# Side-chain swaps in a minibinder against a Brachyspira Rrf2 regulator

The target, an Rrf2 family transcriptional regulator from Brachyspira: MKINTKLSVATHIVLCIAFFENEGTTSNLIAKSVKTNPAIIRRILLKLQDAEIVETTKKGSKLIKDEKDITLLSIYKAVFTEEERGLFNFHHPNHVCPVGCAMFDVLGEEFNNVREDFEKSLSKITIKKIADEVRKRKKHLDFMNK

The 65-residue starting binder: SNSSDDDLSQLIDFFERHMNAVKRIADRVKASGNPGAEEVLKQLNFVIDLFEDFIGFLRYWRDNS

Computed backbone of the complex, before any changes:
């Protein structure tokens, strides 16, 4: 699975579990909805379980938090390592002239500001918000139809 | 009323604005000619690709019937 699709795939998995929580949701059923390999689904479910977002039993996966308490940021942090999240400080290319170094100091600061705003915004977006919009459009039935 | 300004469209617009801000930074880095530009662009392109994929995911849910 491409690293840049992990957030949307993980979010899709959590939505599947939220929509069918009362019956438990198996990795095979989730894989049909997401249209990907069940092994990839199980791998992401383990990460979500380690982050205390879901629990997995013989009957399938269930949420252990309310939809309003699961943020996109929590999913993002659960399925990406710190290295994958691009959490790095911009370093001076110390061999160039001071004017070039000053440009990268400013550009690095702008990049960090965008990243911080991205993460802050993910912390405000809950699974409940997305799930409510999907239910309003009656698209949650598509999760059942393979 | 707010019926035409659904939350998915507002969320898509929000991510598009952030993606465009990152793209503008990437353009400036590319134009700088700085020897460190390639490493910085790799990180910026990762963020841009993440935005594009998630926007596509949100559009799928908004637009599919």
């Amino acid at each position: 699975m491409k690293i840049n699709t992990k957030l949307s795939v993980a979010t899709h998995i959590v939505l599947c579990i939220a929509f069918f929580e009362n019956e438990g949701t198996t990795s095979n059923l989730i894989a049909k909805s997401v249209k990907t390999n069940p092994a990839i689904i199980r791998r992401i479910l383990l990460k979500l379980q380690d982050a205390e977002i879901v629990e997995t039993t013989k009957k399938g996966s269930k949420l252990i938090k309310d939809e309003k308490d699961i943020t996109l940021l929590s999913i993002y942090k659960a399925v990406f390592t710190e290295e994958e999240r691009g959490l790095f400080n911009f370093h001076h290319p110390n061999h160039v002239c001071p004017v070039g170094c000053a440009m990268f100091d400013v550009l690095g600061e702008e990049f960090n500001n965008v990243r911080e705003d991205f993460e802050k915004s993910l912390s405000k977006i809950t699974i409940k918000k997305i799930a409510d919009e999907v239910r309003k459009r009656k698209k949650h039935l598509d999760f059942m139809n393979k | 009323s707010n019926s035409s300004d659904d939350d998915l469209s507002q969320l898509i617009d929000f991510f598009e604005r952030h993606m465009n801000a990152v793209k503008r930074i990437a353009d400036r880095v590319k134009a700088s000619g700085n020897p460190g530009a390639e490493e910085v662009l790799k990180q910026l392109n990762f963020v841009i690709d993440l935005f594009e994929d998630f926007i596509g995911f949100l559009r799928y849910w908004r637009d599919n019937s």

The site was largely helical, with hydrophobic target residues such as Phe111, Phe118 and Ile125 lying among polar ones. The binder's first helix ran along the target from Leu107 to Glu133, while its second reached from target Phe90 and Phe104 to the stretch between Ile3 and His12.

All structures and effects on binding described here were computed, and none was measured in an experiment. Each design was made from the running best and compared with it, and its swaps were carried forward only if it came out ahead.

1. Asn34Ser, Leu44Lys and Leu50Lys together were expected to reduce affinity sharply. In the second helix, Leu44 had rested against target Phe111, and Leu50 against target Asn4, Phe80 and Phe118. The variant could not be placed reliably on the target. Burying charged lysines among aromatic rings was a likely cause, though no swap was tested alone.

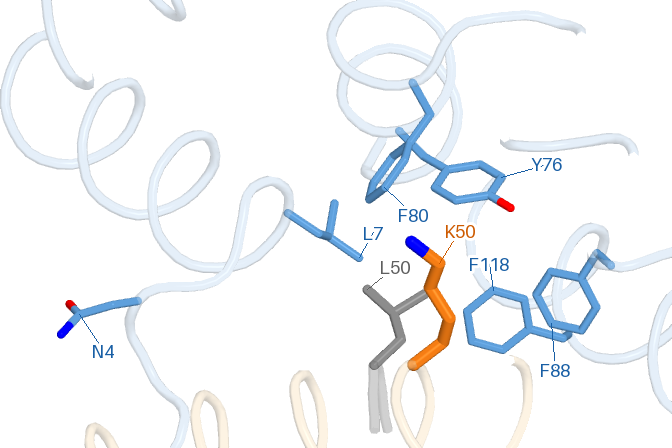
Leu50Lys near target Phe80, Phe88 and Phe118, with the old side chain in gray, the new one in orange and target residues in blue. In every panel, a dashed line is a polar contact in that particular model; the description keeps to bonds found in a majority of the models.

2. Leu11Asn with Val22Ser scored below the running best, still the starting binder. In the first helix, Asn11 kept the contact with target Ile125, but Ser22 only grazed target Val114, which valine had packed against. Polar side chains probably made poor partners for these greasy residues.

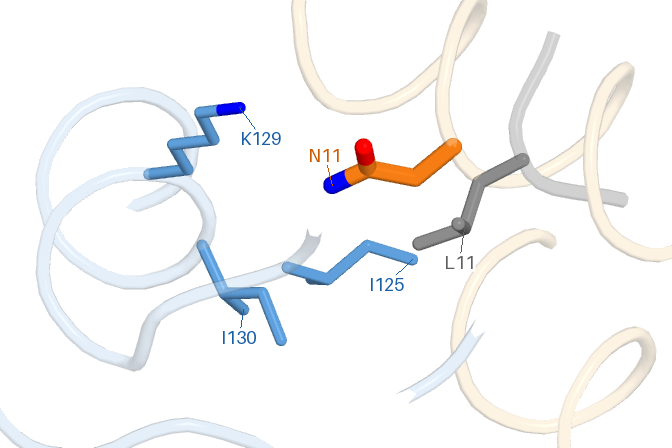
Leu11Asn beside target Ile125, Lys129 and Ile130.

3. Ser32Ile and Phe51Ile left the prediction about level. Position 32, late in the first helix, traded a glancing contact with target Met103 for one with Leu107. Ile51 met target Phe118 as phenylalanine had, suggesting that a ring was optional there.

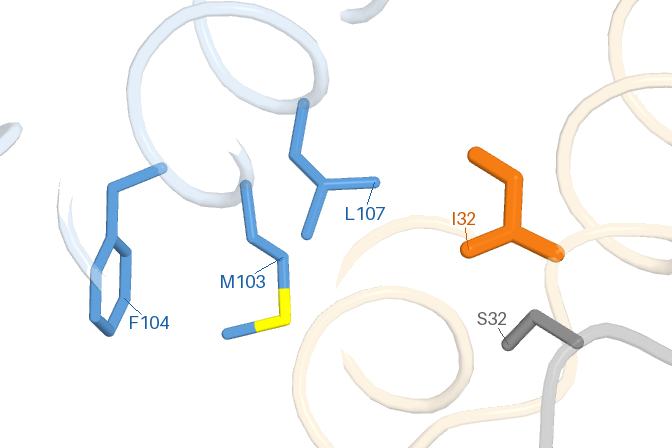
Ser32Ile with target Met103, Phe104 and Leu107.

4. Phe51Trp alone was expected neither to help nor to hurt. The larger ring still lay against target Phe118. New contacts appeared elsewhere, including binder Phe57 with target Leu15, but brought no net gain.

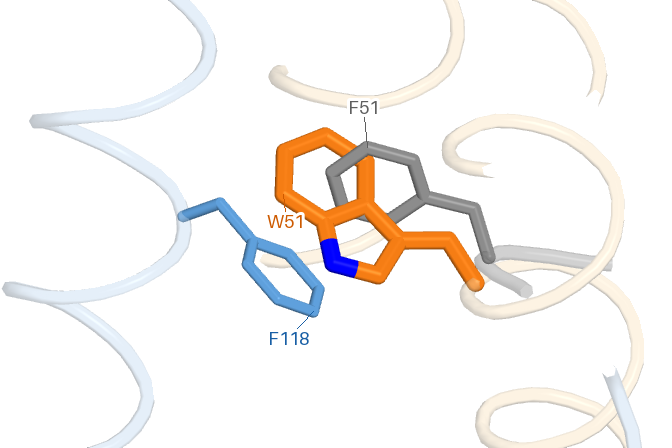
Phe51Trp next to target Phe118.

5. Gln43Val, Phe57Thr and Ser65Ile roughly tied with the running best. Previously without steady partners, position 43 now met target Leu87, Phe88 and Phe111, and terminal position 65 met target Lys139 and Phe143. Thr57 kept target Ser8 but lost Thr11 and His12. Gains may have offset losses, although the binder also shifted on the target.

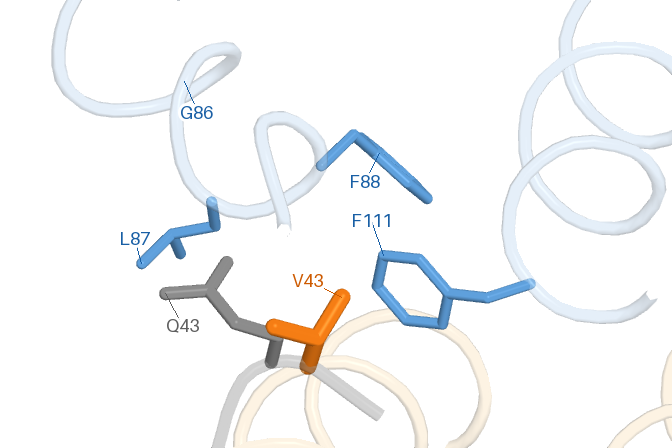
Gln43Val near target Leu87, Phe88 and Phe111.

6. Asp6Gln, Phe51Tyr and Asp53Thr came out far behind in the prediction. No trustworthy bound arrangement emerged. Asp6 had lacked a steady partner, whereas Asp53 had hydrogen-bonded to target Ser8. Losing that bond, or burying a tyrosine hydroxyl near target Phe118, could have been responsible.

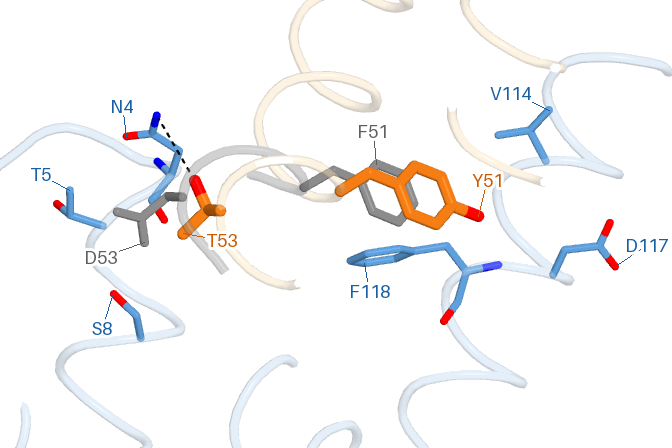
Asp53Thr and Phe51Tyr with target Asn4, Thr5, Ser8 and Phe118.

7. Leu50Phe was expected to enhance affinity greatly, and this design became the running best. From the second helix, the ring kept target Asn4 and Phe118 and reached Leu7 and Phe88 in place of Phe80. It probably filled this aromatic pocket more fully than leucine. Elsewhere, binder His18 gained a hydrogen bond to target Asp117.

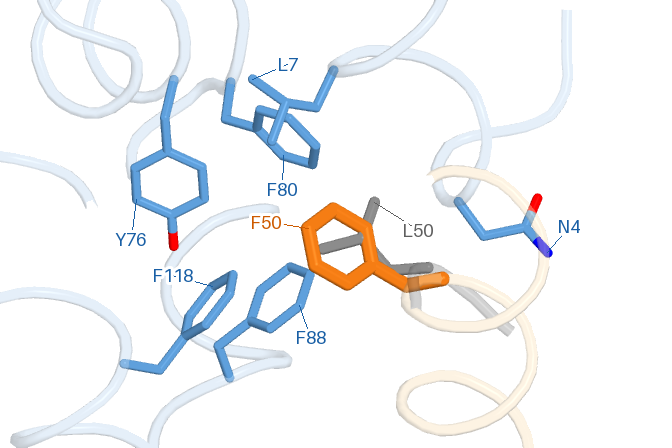
Leu50Phe among target Asn4, Leu7, Phe80, Phe88 and Phe118.

8. Val40Met with Asp53His scored far below the new running best. Met40 added target Phe90 and Leu107 to valine's contact with Phe104, while His53 lay against target Asn4 and Thr5 without the hydrogen bond to Ser8. The missing bond was a plausible cause, though crowding by methionine could not be excluded.

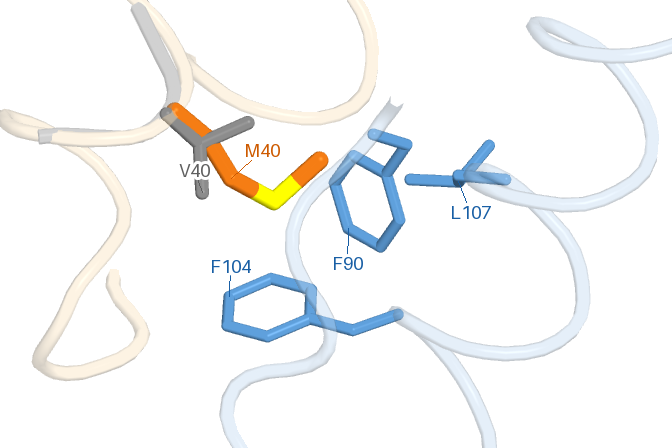
Val40Met beside target Phe90, Phe104 and Leu107.

9. Ile25Val was expected to hurt. Shorter by one carbon, this first-helix side chain still touched target Glu110 but no longer reached Phe111. Isoleucine's extra length apparently supplied useful hydrophobic packing.

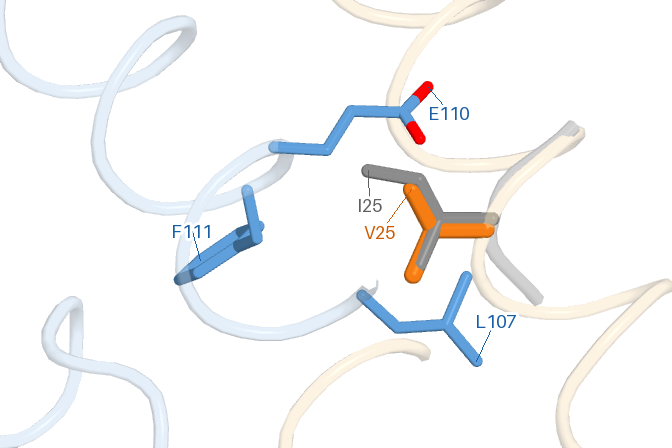
Ile25Val with target Leu107, Glu110 and Phe111.

10. Ser1Asp, Asp7Tyr and Asn34Ala came out ahead in the prediction and were all carried forward. Asp7, early in the first helix, had sat close to the like charge of target Glu133. Tyr7 removed that pairing and leaned on target Lys129 and Ile130, a plausible but unisolated source of the gain. Position 1 had no steady partner before or after, and loop position 34 loosened its contact with target Met103 and Phe104.

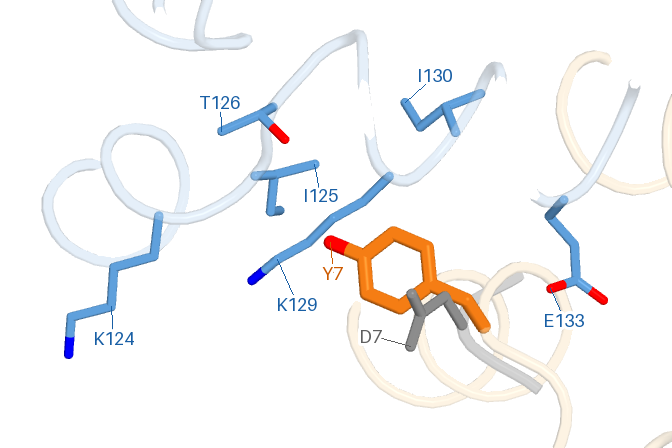
Asp7Tyr near target Lys129, Ile130 and Glu133.

11. Tyr7Leu, His18Asn and Asp53Pro were expected to reduce affinity severely. The binder's placement became too uncertain to read contacts from. The swaps had removed the ring beside target Lys129 and the side chains hydrogen-bonded to target Asp117 and Ser8. Proline may also have distorted the second helix.

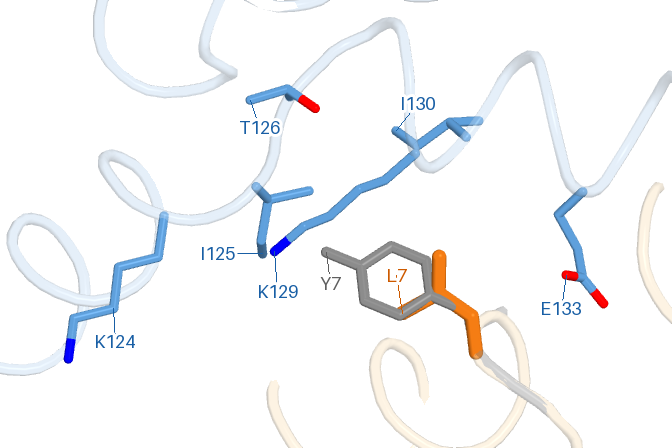
Tyr7Leu beside target Lys129, Ile130 and Glu133.

12. Ala37Gly and Phe57Leu made little difference to the prediction. Position 37 only brushed target Phe104 in either form. Leu57 gave up target Thr11 but held Ser8 and His12, so a smaller hydrophobic side chain seemed adequate.

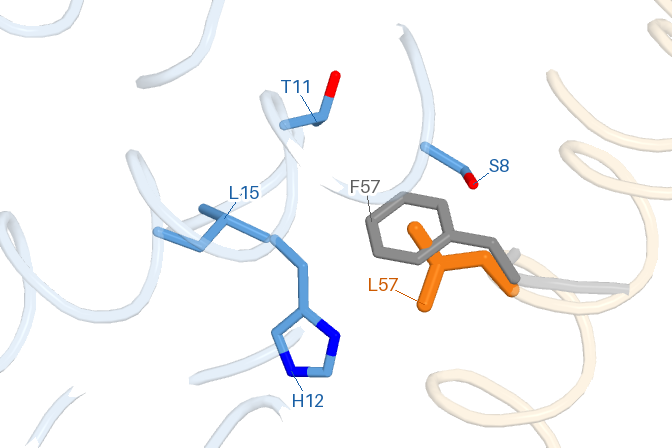
Phe57Leu with target Ser8, Thr11, His12 and Leu15.

13. Val29Phe paired with Phe54Thr came out behind in the prediction. Phe29 extended valine's contact with target Phe104 to Phe90, Met103 and Leu107. Thr54, however, lost the ring's hold on target Leu7, Ser8, Thr11 and Leu72. Emptying that space probably outweighed any added packing.

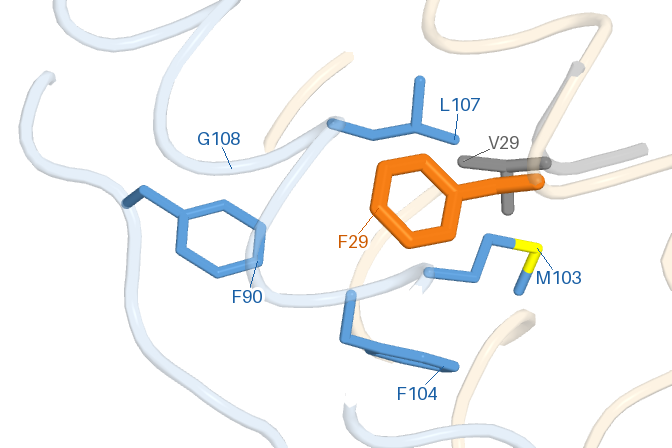
Val29Phe among target Phe90, Met103, Phe104 and Leu107.

14. Phe57Ile and Arg62Pro scored below the running best. Ile57 kept target Ser8 and His12, as leucine had in design 12, which cast suspicion on the proline. Pro62 touched target Arg137 but lacked arginine's backbone hydrogen bond to it, and may have disturbed the end of the second helix.

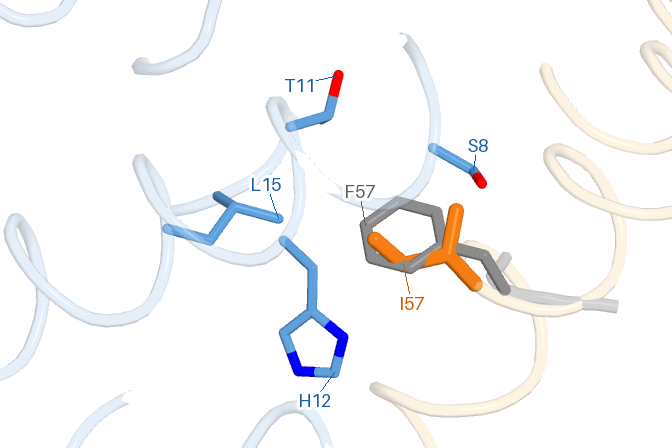
Phe57Ile near target Ser8, Thr11, His12 and Leu15.

15. Phe14Leu with Trp61Leu was expected to help, giving a new running best. Leu14 stayed on target Ser121 but left Phe118. Leu61 kept target Leu15 and Val134, lost His12, Phe19 and Lys139, and gained Phe143. Binder Phe15 also picked up target Leu122 and Ile125. Smaller side chains may have let the helices settle, but the contacts gave no clear explanation.

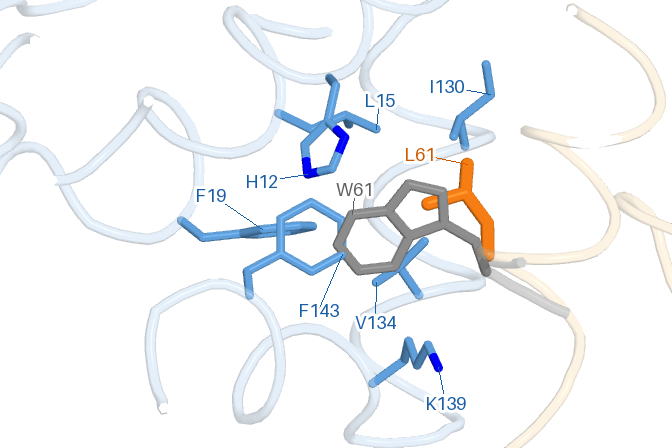
Trp61Leu with target His12, Leu15, Val134 and Phe143.

16. His18Leu, Asp49Asn and Ile55Ala scored about even with the running best. Leu18 retained target Phe118 while losing Asp117 and a hydrogen bond to Ser121, hinting that those polar contacts were dispensable. Position 49 still only skimmed target Asn4, and position 55 remained without a steady partner.

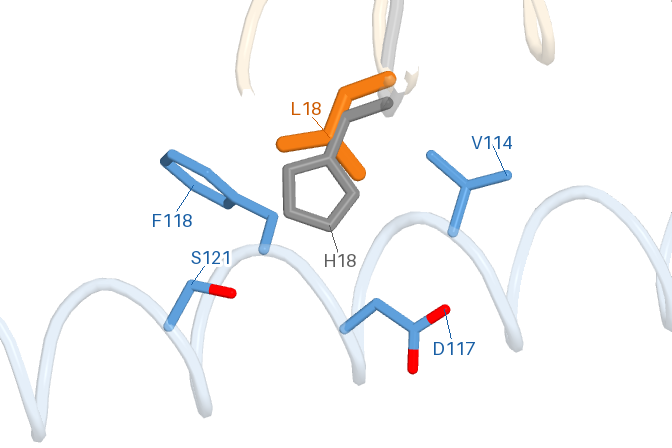
His18Leu beside target Asp117, Phe118 and Ser121.

17. Ala21Ser was expected to leave affinity essentially unchanged. Both small side chains sat against target Val114 from the first helix, and the added hydroxyl seemed to be tolerated.

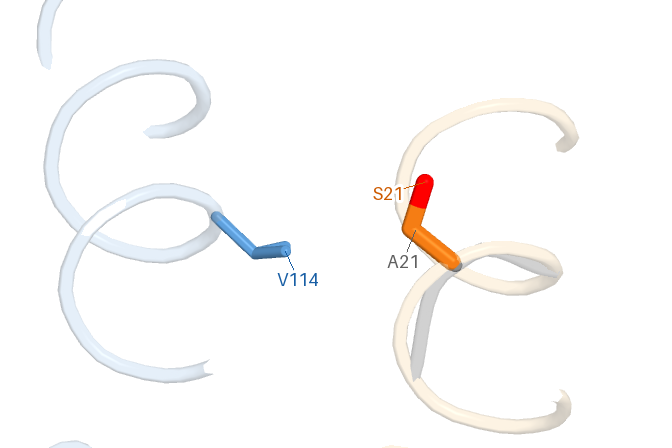
Ala21Ser next to target Val114.

Design 15 was the best overall, scoring far above the start with a confidently predicted interface. It carried Ser1Asp, Asp7Tyr, Phe14Leu, Asn34Ala, Leu50Phe and Trp61Leu.

Its sequence: DNSSDDYLSQLIDLFERHMNAVKRIADRVKASGAPGAEEVLKQLNFVIDFFEDFIGFLRYLRDNS

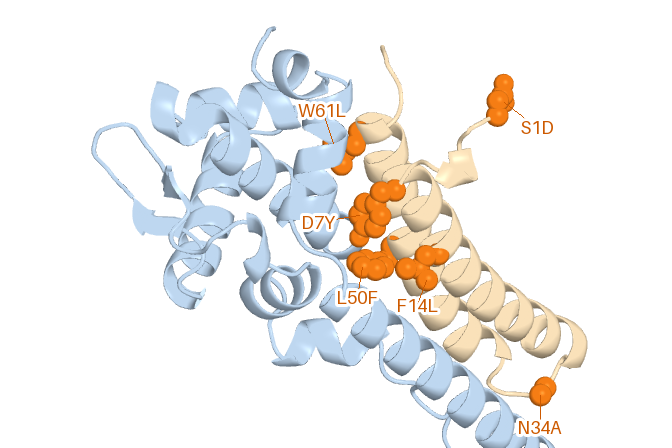
The final complex, with the target in pale blue, the binder in pale orange and side chains that differ from the start as orange spheres.

Against this target, the predictions favored a well-filled hydrophobic face. The clearest preferences, each isolated by a single swap, were phenylalanine at binder position 50, beside target Leu7, Phe88 and Phe118, and isoleucine over valine at 25, reaching target Phe111. Combined swaps suggested keeping nonpolar side chains at binder positions 11, 22 and 44, a ring at 54, and aspartate at 53 to bond with target Ser8. They also favored tyrosine over an acid at position 7, near target Glu133, and leucines at 14 and 61.

Binder positions 18, 21, 51 and 57 accepted some substitutions with little predicted change. The things to avoid, as inferred from designs that fell behind, were charged or small polar side chains in the main hydrophobic patches, proline in the second helix, and replacing binder Asp53, which always accompanied a large predicted loss but was never tried alone.